# A Helical Minibinder for a Phage Head-Tail Adaptor

We begin with a minibinder of 64 residues, two helices joined by a short loop, lying against the strands and loops of its target, a phage head-tail adaptor.

Here is the starting design: MESEEERKKREEVERQRRSLIRVMEKFARQLKEYGKEEEIDEKTVKQMFKVIEKYYELYKKALQ

And here is the target: MRLKRNRLKTYSHRSAISKKDNEGNSYIEYGLPSSFEAEVWPAGGKLQAEMYGQRVNHIQNCRINAGYEVMADEKGRVSYRIGYTTIQEGDGICVYVPGEQEPDYRIVAIRPYRYLTLEVERI

Structure prediction before any mutation:
Amino acid sequence: MRLKRNRLKTYSHRSAISKKDNEGNSYIEYGLPSSFEAEVWPAGGKLQAEMYGQRVNHIQNCRINAGYEVMADEKGRVSYRIGYTTIQEGDGICVYVPGEQEPDYRIVAIRPYRYLTLEVERI
Amino acid sequence: MESEEERKKREEVERQRRSLIRVMEKFARQLKEYGKEEEIDEKTVKQMFKVIEKYYELYKKALQ
Repeated sequence: MRLKRNRLKTYSHRSAISKKDNEGNSYIEYGLPSSFEAEVWPAGGKLQAEMYGQRVNHIQNCRINAGYEVMADEKGRVSYRIGYTTIQEGDGICVYVPGEQEPDYRIVAIRPYRYLTLEVERI
Repeated sequence: MESEEERKKREEVERQRRSLIRVMEKFARQLKEYGKEEEIDEKTVKQMFKVIEKYYELYKKALQ
């Protein structure tokens, strides 16, 4: 499926940054927003319904209208660079909220097709 | 008995091996599981191999 210009909208990505509180508990802070153009549509169909079960009702597909590069950090965790932004599983996506706000979706899977396709789950 | 230097080397080798395996396992899964609807892009596959080579060189260096 090819991306169509009239289905593209601007969304924001915010990196998930793992931190610890004074008691040693882990929590997530989100970095500064970075904008990208993408097509977003509800997850569905037989394969996604089988994969996610009832959670599929909270999953969106997000196909990014840009080229990407495959990267990995020093621990072998894979990420994808789009422009100046690095995207990986666990990061936040602001779908129905402004980029300045806490993300309303989290990346749970990334499909490295011709266009990078994210599967994002409502938080 | 393992010296402090031998322990540090063994731990570094283990760390580098785990990172290499992690990268290889992630790419293998993507080629196996995520390509069902659409094939993974050829440019991406080439980049995956370049990343693997980078981690192989790091592992090889740790063995020295």

Every structure and outcome we discuss is a computational prediction, and none is measured at the bench.

Along the binder's first helix, Ser19, Arg22 and Val23 meet the target's turn from Glu74 to Arg77. The binder's Lys26 pairs with target Glu89, its Phe27 covers target Val70 and Val78, and its Gln30 hydrogen-bonds to target Tyr80. The end of that helix and the connecting loop face the target's stretch from Arg111 to Arg114. The second helix then runs back, placing Thr44, Gln47, Val51 and Tyr55 along the target from Tyr68 to Gly76.

Each variant makes one or more swaps in the binder. It is built from, and compared with, the best design so far, which we call the working design.

## The connecting loop and the first helix

Our first swap, E39Q, is predicted to be strongly beneficial. The binder's Glu39 sits in the loop without a lasting partner, and glutamine there only grazes target Tyr113. So little contact hardly explains so large a gain. Perhaps removing a negative charge eases repulsion in this acidic stretch of the binder. Gln39 goes into the working design.

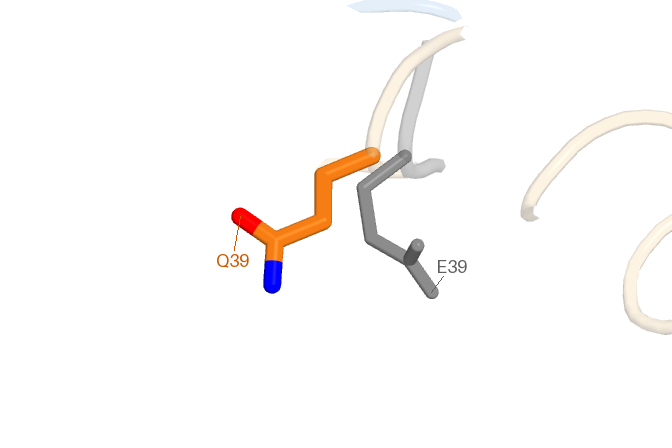
E39Q, with no target residue near enough to draw; close-ups show old side chains in gray, new ones in orange and target residues in blue. Here and below, any dashes link polar atoms that lie close in one sampled model; the text follows the consensus of the predictions, so the two can differ.

The pair E37V and E38L scores far below the working design. At this stage the binder's Glu37 rests against target Leu47 and forms a salt bridge with target Arg111, while its Glu38 pairs with target Arg63 and leans on target Tyr113. Valine and leucine cannot complement those arginines, which may be why the variant has no reliable placement on the target. We cannot divide the blame between the swaps, and we keep neither.

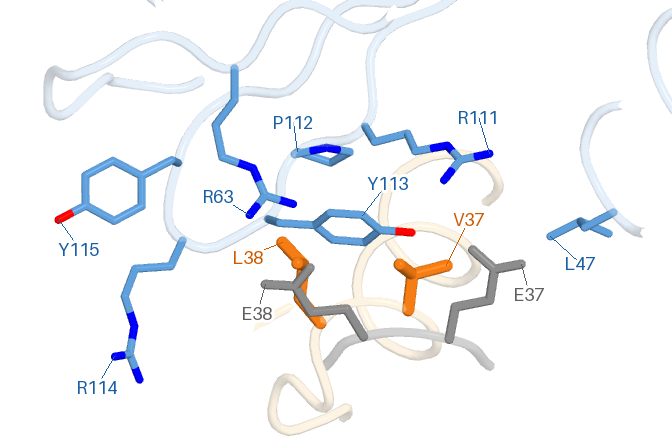
E37V and E38L overlaid on the earlier pose, with target residues including Leu47, Arg63, Arg111 and Tyr113.

Now take E33N, late in the first helix, which is computed to be unfavorable. The binder's Glu33 has no consistent partner, and asparagine just brushes target Leu47 and Arg111. Elsewhere, binder Thr44 gains contact with target Pro112, but binder Tyr34 loses its backbone hydrogen bond to target Tyr113, and binder Glu37 loses its salt bridge to target Arg111. Those indirect losses plausibly outweigh the gain, and the glutamate stays.

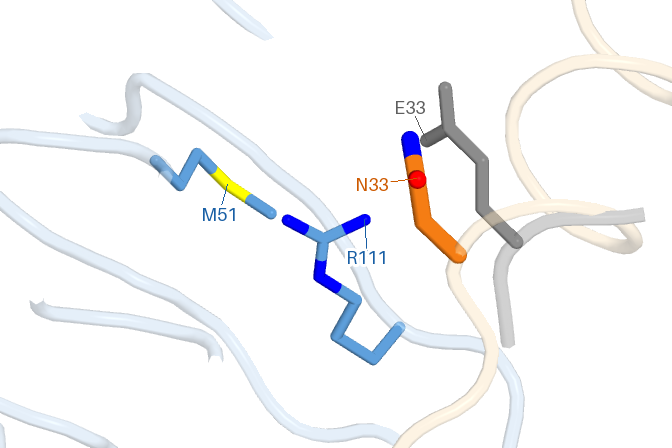
E33N beside target Met51 and Arg111.

Combining V23N with E38V is predicted to be severely damaging. The binder's Val23, on the first helix, lies against target Gly76, where the absence of a side chain lets a small nonpolar group come close. Asparagine would bring a polar amide into that spot, while the loop swap removes the charge that pairs with target Arg63. Either could explain why no convincing complex emerges, and both are dropped.

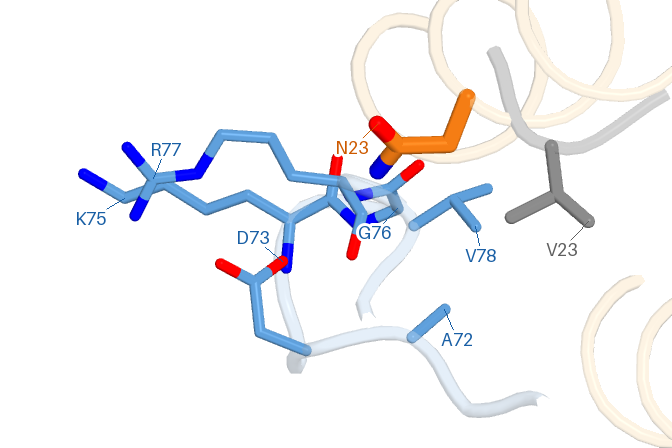
V23N superimposed on the earlier pose, near target Lys75, Gly76, Arg77 and Val78.

With Y34M, the variant scores above the working design. The binder's Tyr34, near the end of the first helix, contacts target Arg111 and Tyr113, whereas methionine settles against target Pro112 and Tyr113. Its neighbors adjust too. The salt bridge to target Arg111 passes from binder Glu37 to Glu33, the binder's Glu37 and Gln39 move against target Tyr113, and its Glu38 lets go of target Arg63 and Tyr113. A flexible nonpolar side chain may simply fit between the proline and tyrosine rings more easily. We carry Met34 forward.

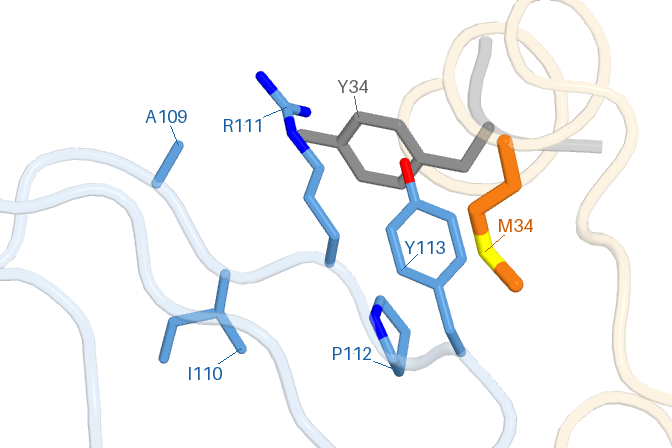
Y34M with the target segment from Ala109 to Tyr113.

## The second helix and the surface around target Val70

The small change V51A is predicted to be highly deleterious. The binder's Val51 presses against target Val70, the same strand residue that binder Phe27 covers from the other helix. With alanine, the binder has no dependable docked position. This is a single swap, so the effect belongs to this site, and the likely cause is a gap in a hydrophobic cluster. We keep valine.

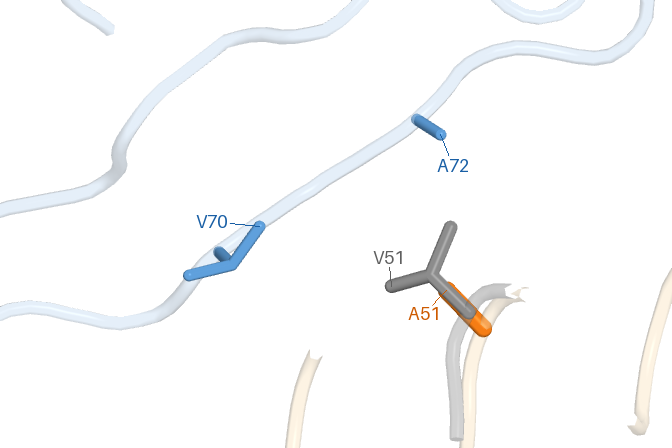
V51A opposite target Val70 and Ala72.

Next come K36L and Q47Y, together computed to be very unfavorable. The binder's Lys36, on the first helix, only skims target Leu47. Its Gln47, on the second, lies against target Val70 and hydrogen-bonds to that residue's backbone. The variant's placement is uncertain, and I suspect that a bulky tyrosine cannot reproduce the amide's bond to the strand, though the pair does not isolate it. Neither swap is retained.

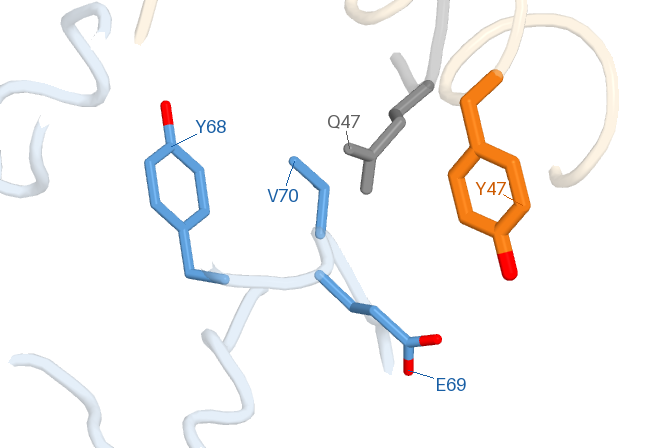
Q47Y laid over the earlier pose, alongside target Tyr68, Glu69 and Val70.

A variant carrying T44I and M48K scores far below the working design. The binder's Thr44, early in the second helix, touches target Pro112 and hydrogen-bonds both to its backbone and to target Tyr68. Binder Met48 makes only glancing contact with that proline. Isoleucine removes the hydroxyl, and lysine brings a charge near a largely nonpolar surface. Both could contribute to the lack of a well-defined complex, and we leave them behind.

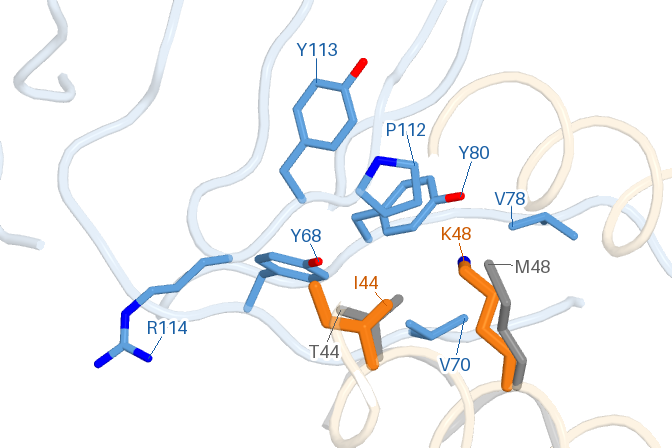
T44I and M48K placed on the earlier pose, with target residues including Tyr68, Val70, Tyr80 and Pro112.

What about T44V alone? It is predicted to be deleterious. Valine has nearly the shape of threonine, with a methyl in place of the hydroxyl, and it still sits against target Tyr68 and Pro112. The hydrogen bonds are gone, however. That suggests that filling the space is only part of this position's job, and Thr44 remains in the binder.

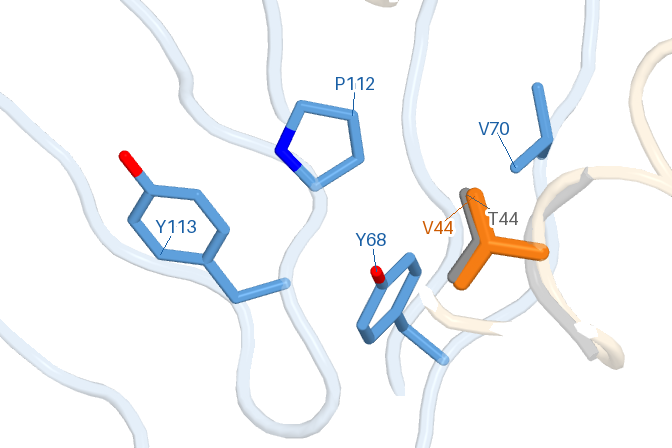
T44V among target Tyr68, Val70, Pro112 and Tyr113.

## The target's turn around Gly76 and the binder's ends

Back on the first helix, R22N is computed to be unfavorable. The binder's Arg22 lies close to target Arg77, so you might expect that removing a like charge would help. Yet those arginines also pack together. Asparagine keeps the hydrogen bond to the backbone of target Lys75 and the contact with target Gly76, but no longer reaches target Arg77. The long side chain's packing seems to be worth more than the repulsion costs, so arginine stays.

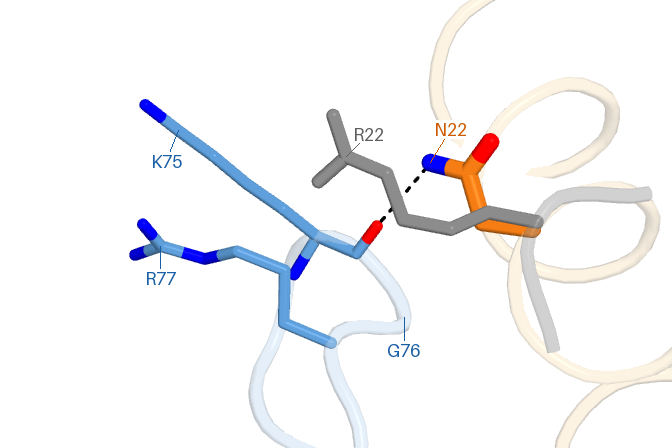
R22N next to target Lys75, Gly76 and Arg77.

Late in the second helix, Y55N with L58K is predicted to be advantageous. The binder's Tyr55 rests on target Ala72 and hydrogen-bonds to the backbone of target Ala72 and Asp73, while asparagine scarcely reaches the alanine. Binder position 58 has no persistent target contact as either leucine or lysine. Meanwhile, binder Ser19 gains a hydrogen bond to the backbone of target Gly76. Losing the ring may let the turn settle against the first helix, and lysine may suit an exposed site, but neither swap can claim the credit alone. Both join the working design.

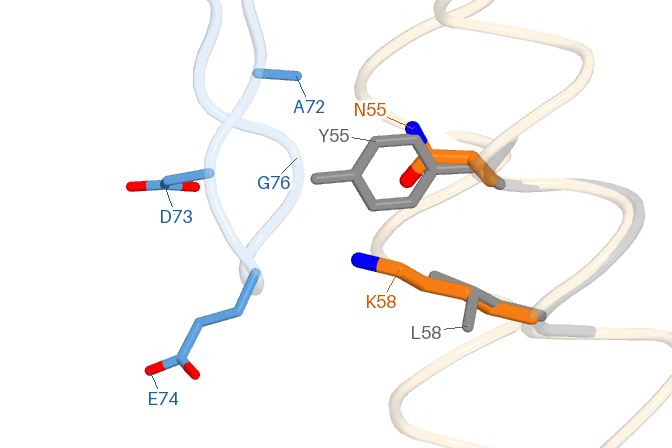
Y55N and L58K with target Ala72, Asp73, Glu74 and Gly76.

The combination of E2L and S19A is predicted to be neutral. Binder position 2 stays clear of the target either way. The binder's Ser19 hydrogen-bonds to the backbone of target Glu74 and Gly76, and alanine gives up those bonds while still touching target Lys75. They appear dispensable, unless the other swap somehow compensates. The working design is unchanged.

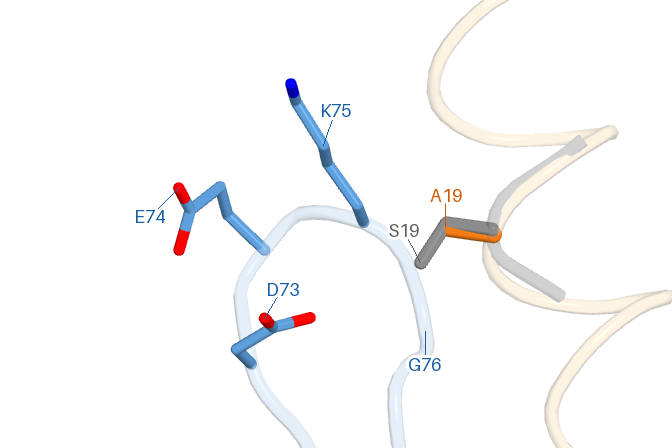
S19A at the target turn from Asp73 to Gly76.

V13I scores about level with the working design. This position lies on the first helix ahead of the binding surface, and neither valine nor isoleucine engages the target. A conservative change there presumably has little to act on, and we do not take it up.

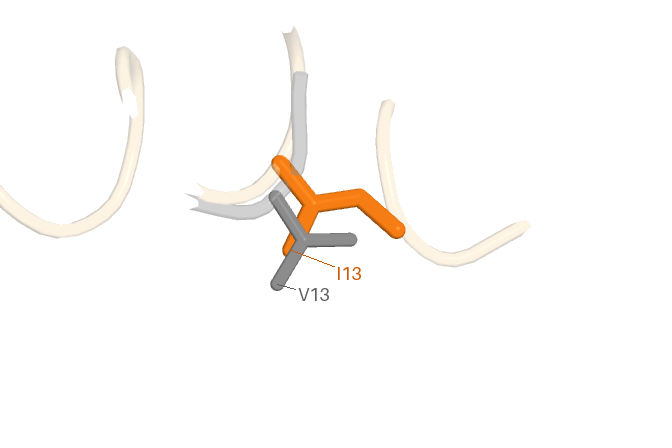
V13I, with no target residue close enough to be shown.

## Around target Tyr113 and the neighboring Tyr68

In the connecting loop, D41W is predicted to be tolerated, with no real gain. The binder's Asp41 lies against target Arg114, and tryptophan keeps that contact while extending to target Tyr113. There seems to be room for a large ring here, but touching more of the target does not automatically improve a design. We stay with aspartate.

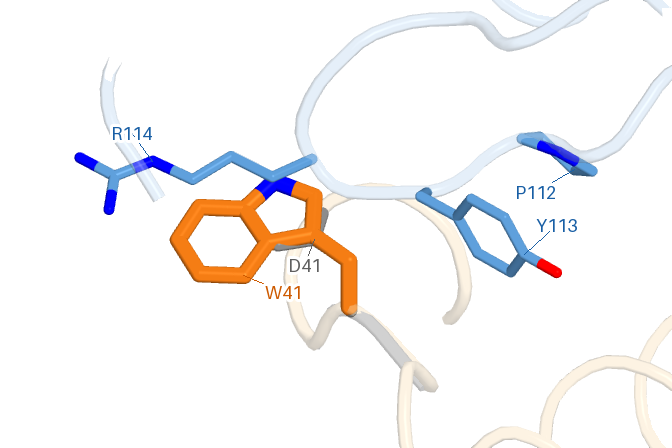
D41W beside target Pro112, Tyr113 and Arg114.

Pairing E33N with K50R is computed to make little difference. The binder's Glu33 now forms a salt bridge with target Arg111. Asparagine instead rests against that arginine and hydrogen-bonds to target Tyr113, which may be an even trade. At binder position 50, on the second helix, neither lysine nor arginine finds a regular partner. Neither swap goes forward.

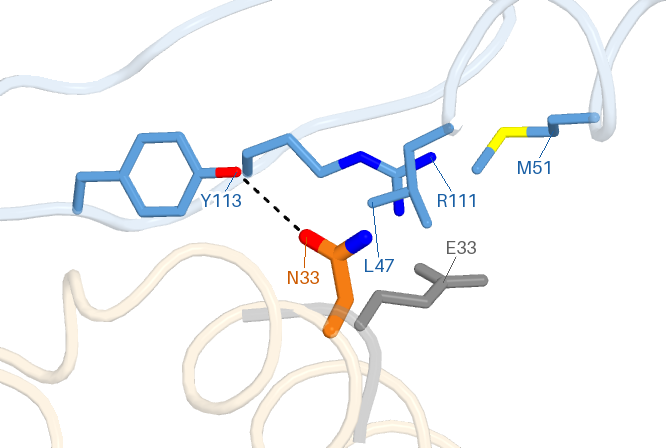
E33N with target Leu47, Met51, Arg111 and Tyr113.

Together, T44F and Q47L are predicted to be heavily damaging. The binder's Thr44 hydrogen-bonds to target Tyr68 and the backbone of target Pro112, and its Gln47 now bonds to the backbone of target Tyr68 and Val70. Neither new side chain can make such bonds, and phenylalanine may also crowd the site. No trustworthy binding arrangement is found, which fits a need for polar groups here without telling us which loss matters more. We discard both.

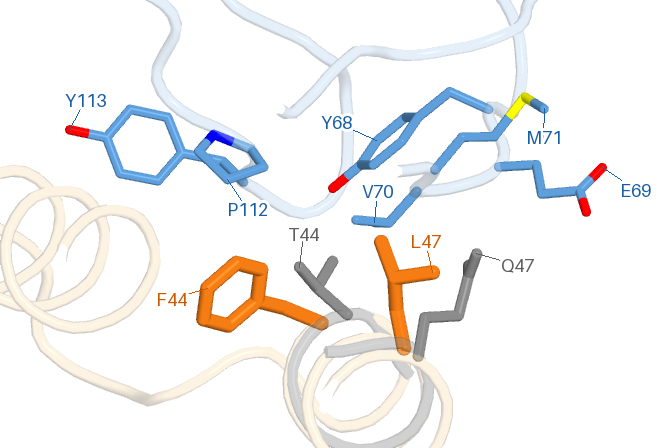
T44F and Q47L overlaid on the earlier pose, with target residues including Tyr68, Glu69, Val70 and Pro112.

E33N on its own, in the present working design, is predicted to be neutral. Again the salt bridge to target Arg111 gives way to simple contact, and a hydrogen bond forms to target Tyr113. Recall that this same swap is unfavorable in the earlier background, where it makes no such bond and its neighbors lose theirs. A swap's effect evidently depends on the sequence around it. We retain the binder's Glu33.

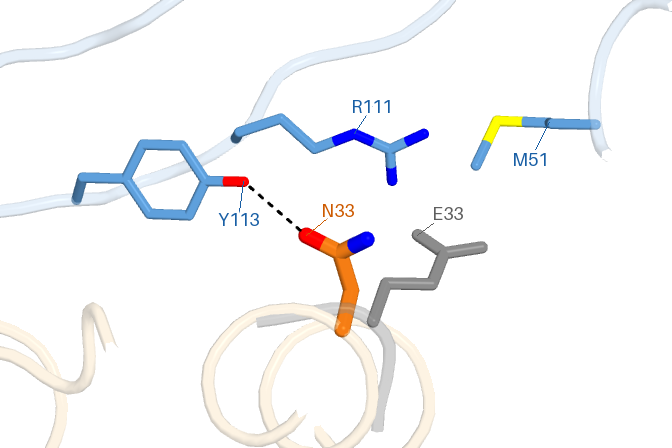
E33N near target Met51, Arg111 and Tyr113.

Then consider D41L, which scores far below the working design. Leucine keeps aspartate's contact with target Arg114 and adds target Tyr113, just as the tolerated tryptophan does, so neither those contacts nor the lost charge explains the drop. The visible difference is at binder Gln47, which loses its hydrogen bond to the backbone of target Tyr68 and its contact with target Glu69. Leucine may shift the loop and the second helix with it. The swap is set aside.

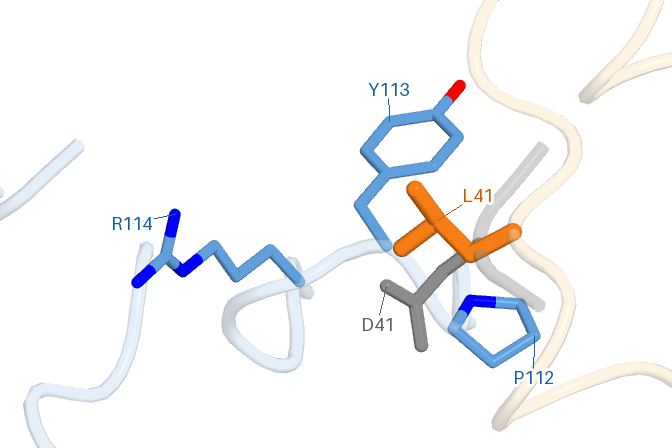
D41L facing target Pro112, Tyr113 and Arg114.

At the end of the first helix, E37D scores on a par with the working design. The binder's Glu37 touches target Leu47 and Tyr113. The shorter aspartate keeps the charge and exchanges that packing for a hydrogen bond to the same tyrosine. The changes appear to balance, and glutamate stays.

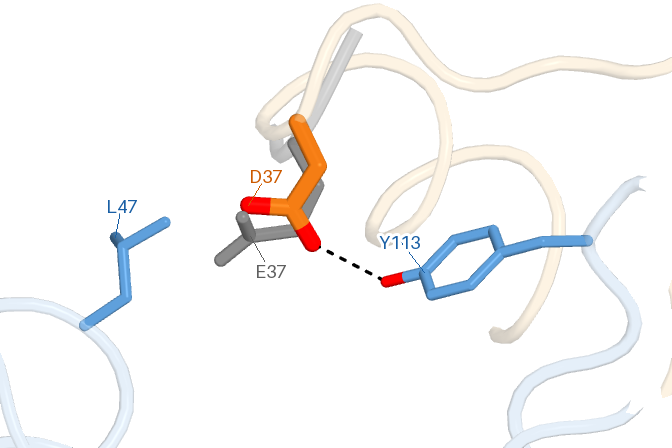
E37D with target Leu47 and Tyr113.

## The whole interface

The best design overall carries Y34M, E39Q, Y55N and L58K. It scores far above the starting design, and its interface is predicted with confidence.

Here is its sequence: MESEEERKKREEVERQRRSLIRVMEKFARQLKEMGKEEQIDEKTVKQMFKVIEKNYEKYKKALQ

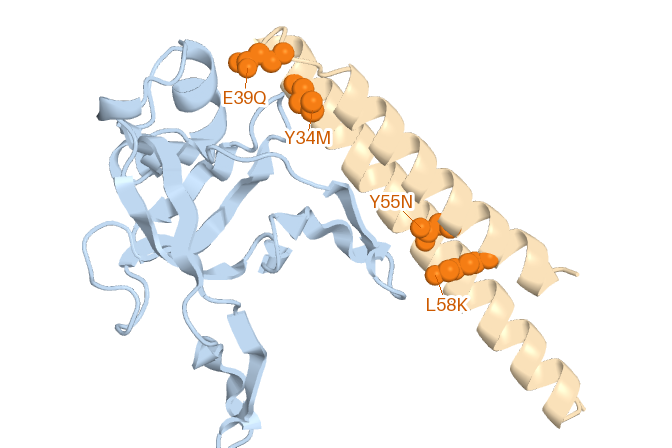
The final complex, with the target in pale blue, the binder in pale orange and side chains that differ from the start as orange spheres.

So what does this target want? The predictions favor a hydrophobic center with hydrogen bonds beside it. The binder's Val51 and Phe27 cover target Val70, and its Val23 lies over target Gly76, with the evidence clearest for keeping valine's bulk at position 51. Binder position 44 is best served by threonine, whose hydroxyl reaches target Tyr68 and Pro112. Glutamine at binder position 47 bonds to the target backbone, although it, like Val23, is only ever changed in paired swaps. The binder's Lys26, Phe27 and Gln30 keep their starting partners, but no variant tests them.

Toward the edges of the binder's surface, the predictions favor a long arginine at 22, a flexible methionine at 34, an uncharged glutamine at 39, and asparagine at 55 together with lysine at 58. Positions 13, 19, 33, 37 and 50 allow some latitude in the final background. The changes they argue against are shrinking the binder's Val51, putting leucine at its position 41, making both its Glu37 and Glu38 hydrophobic, and trading the hydrogen bonds of its Thr44 and Gln47 for nonpolar bulk.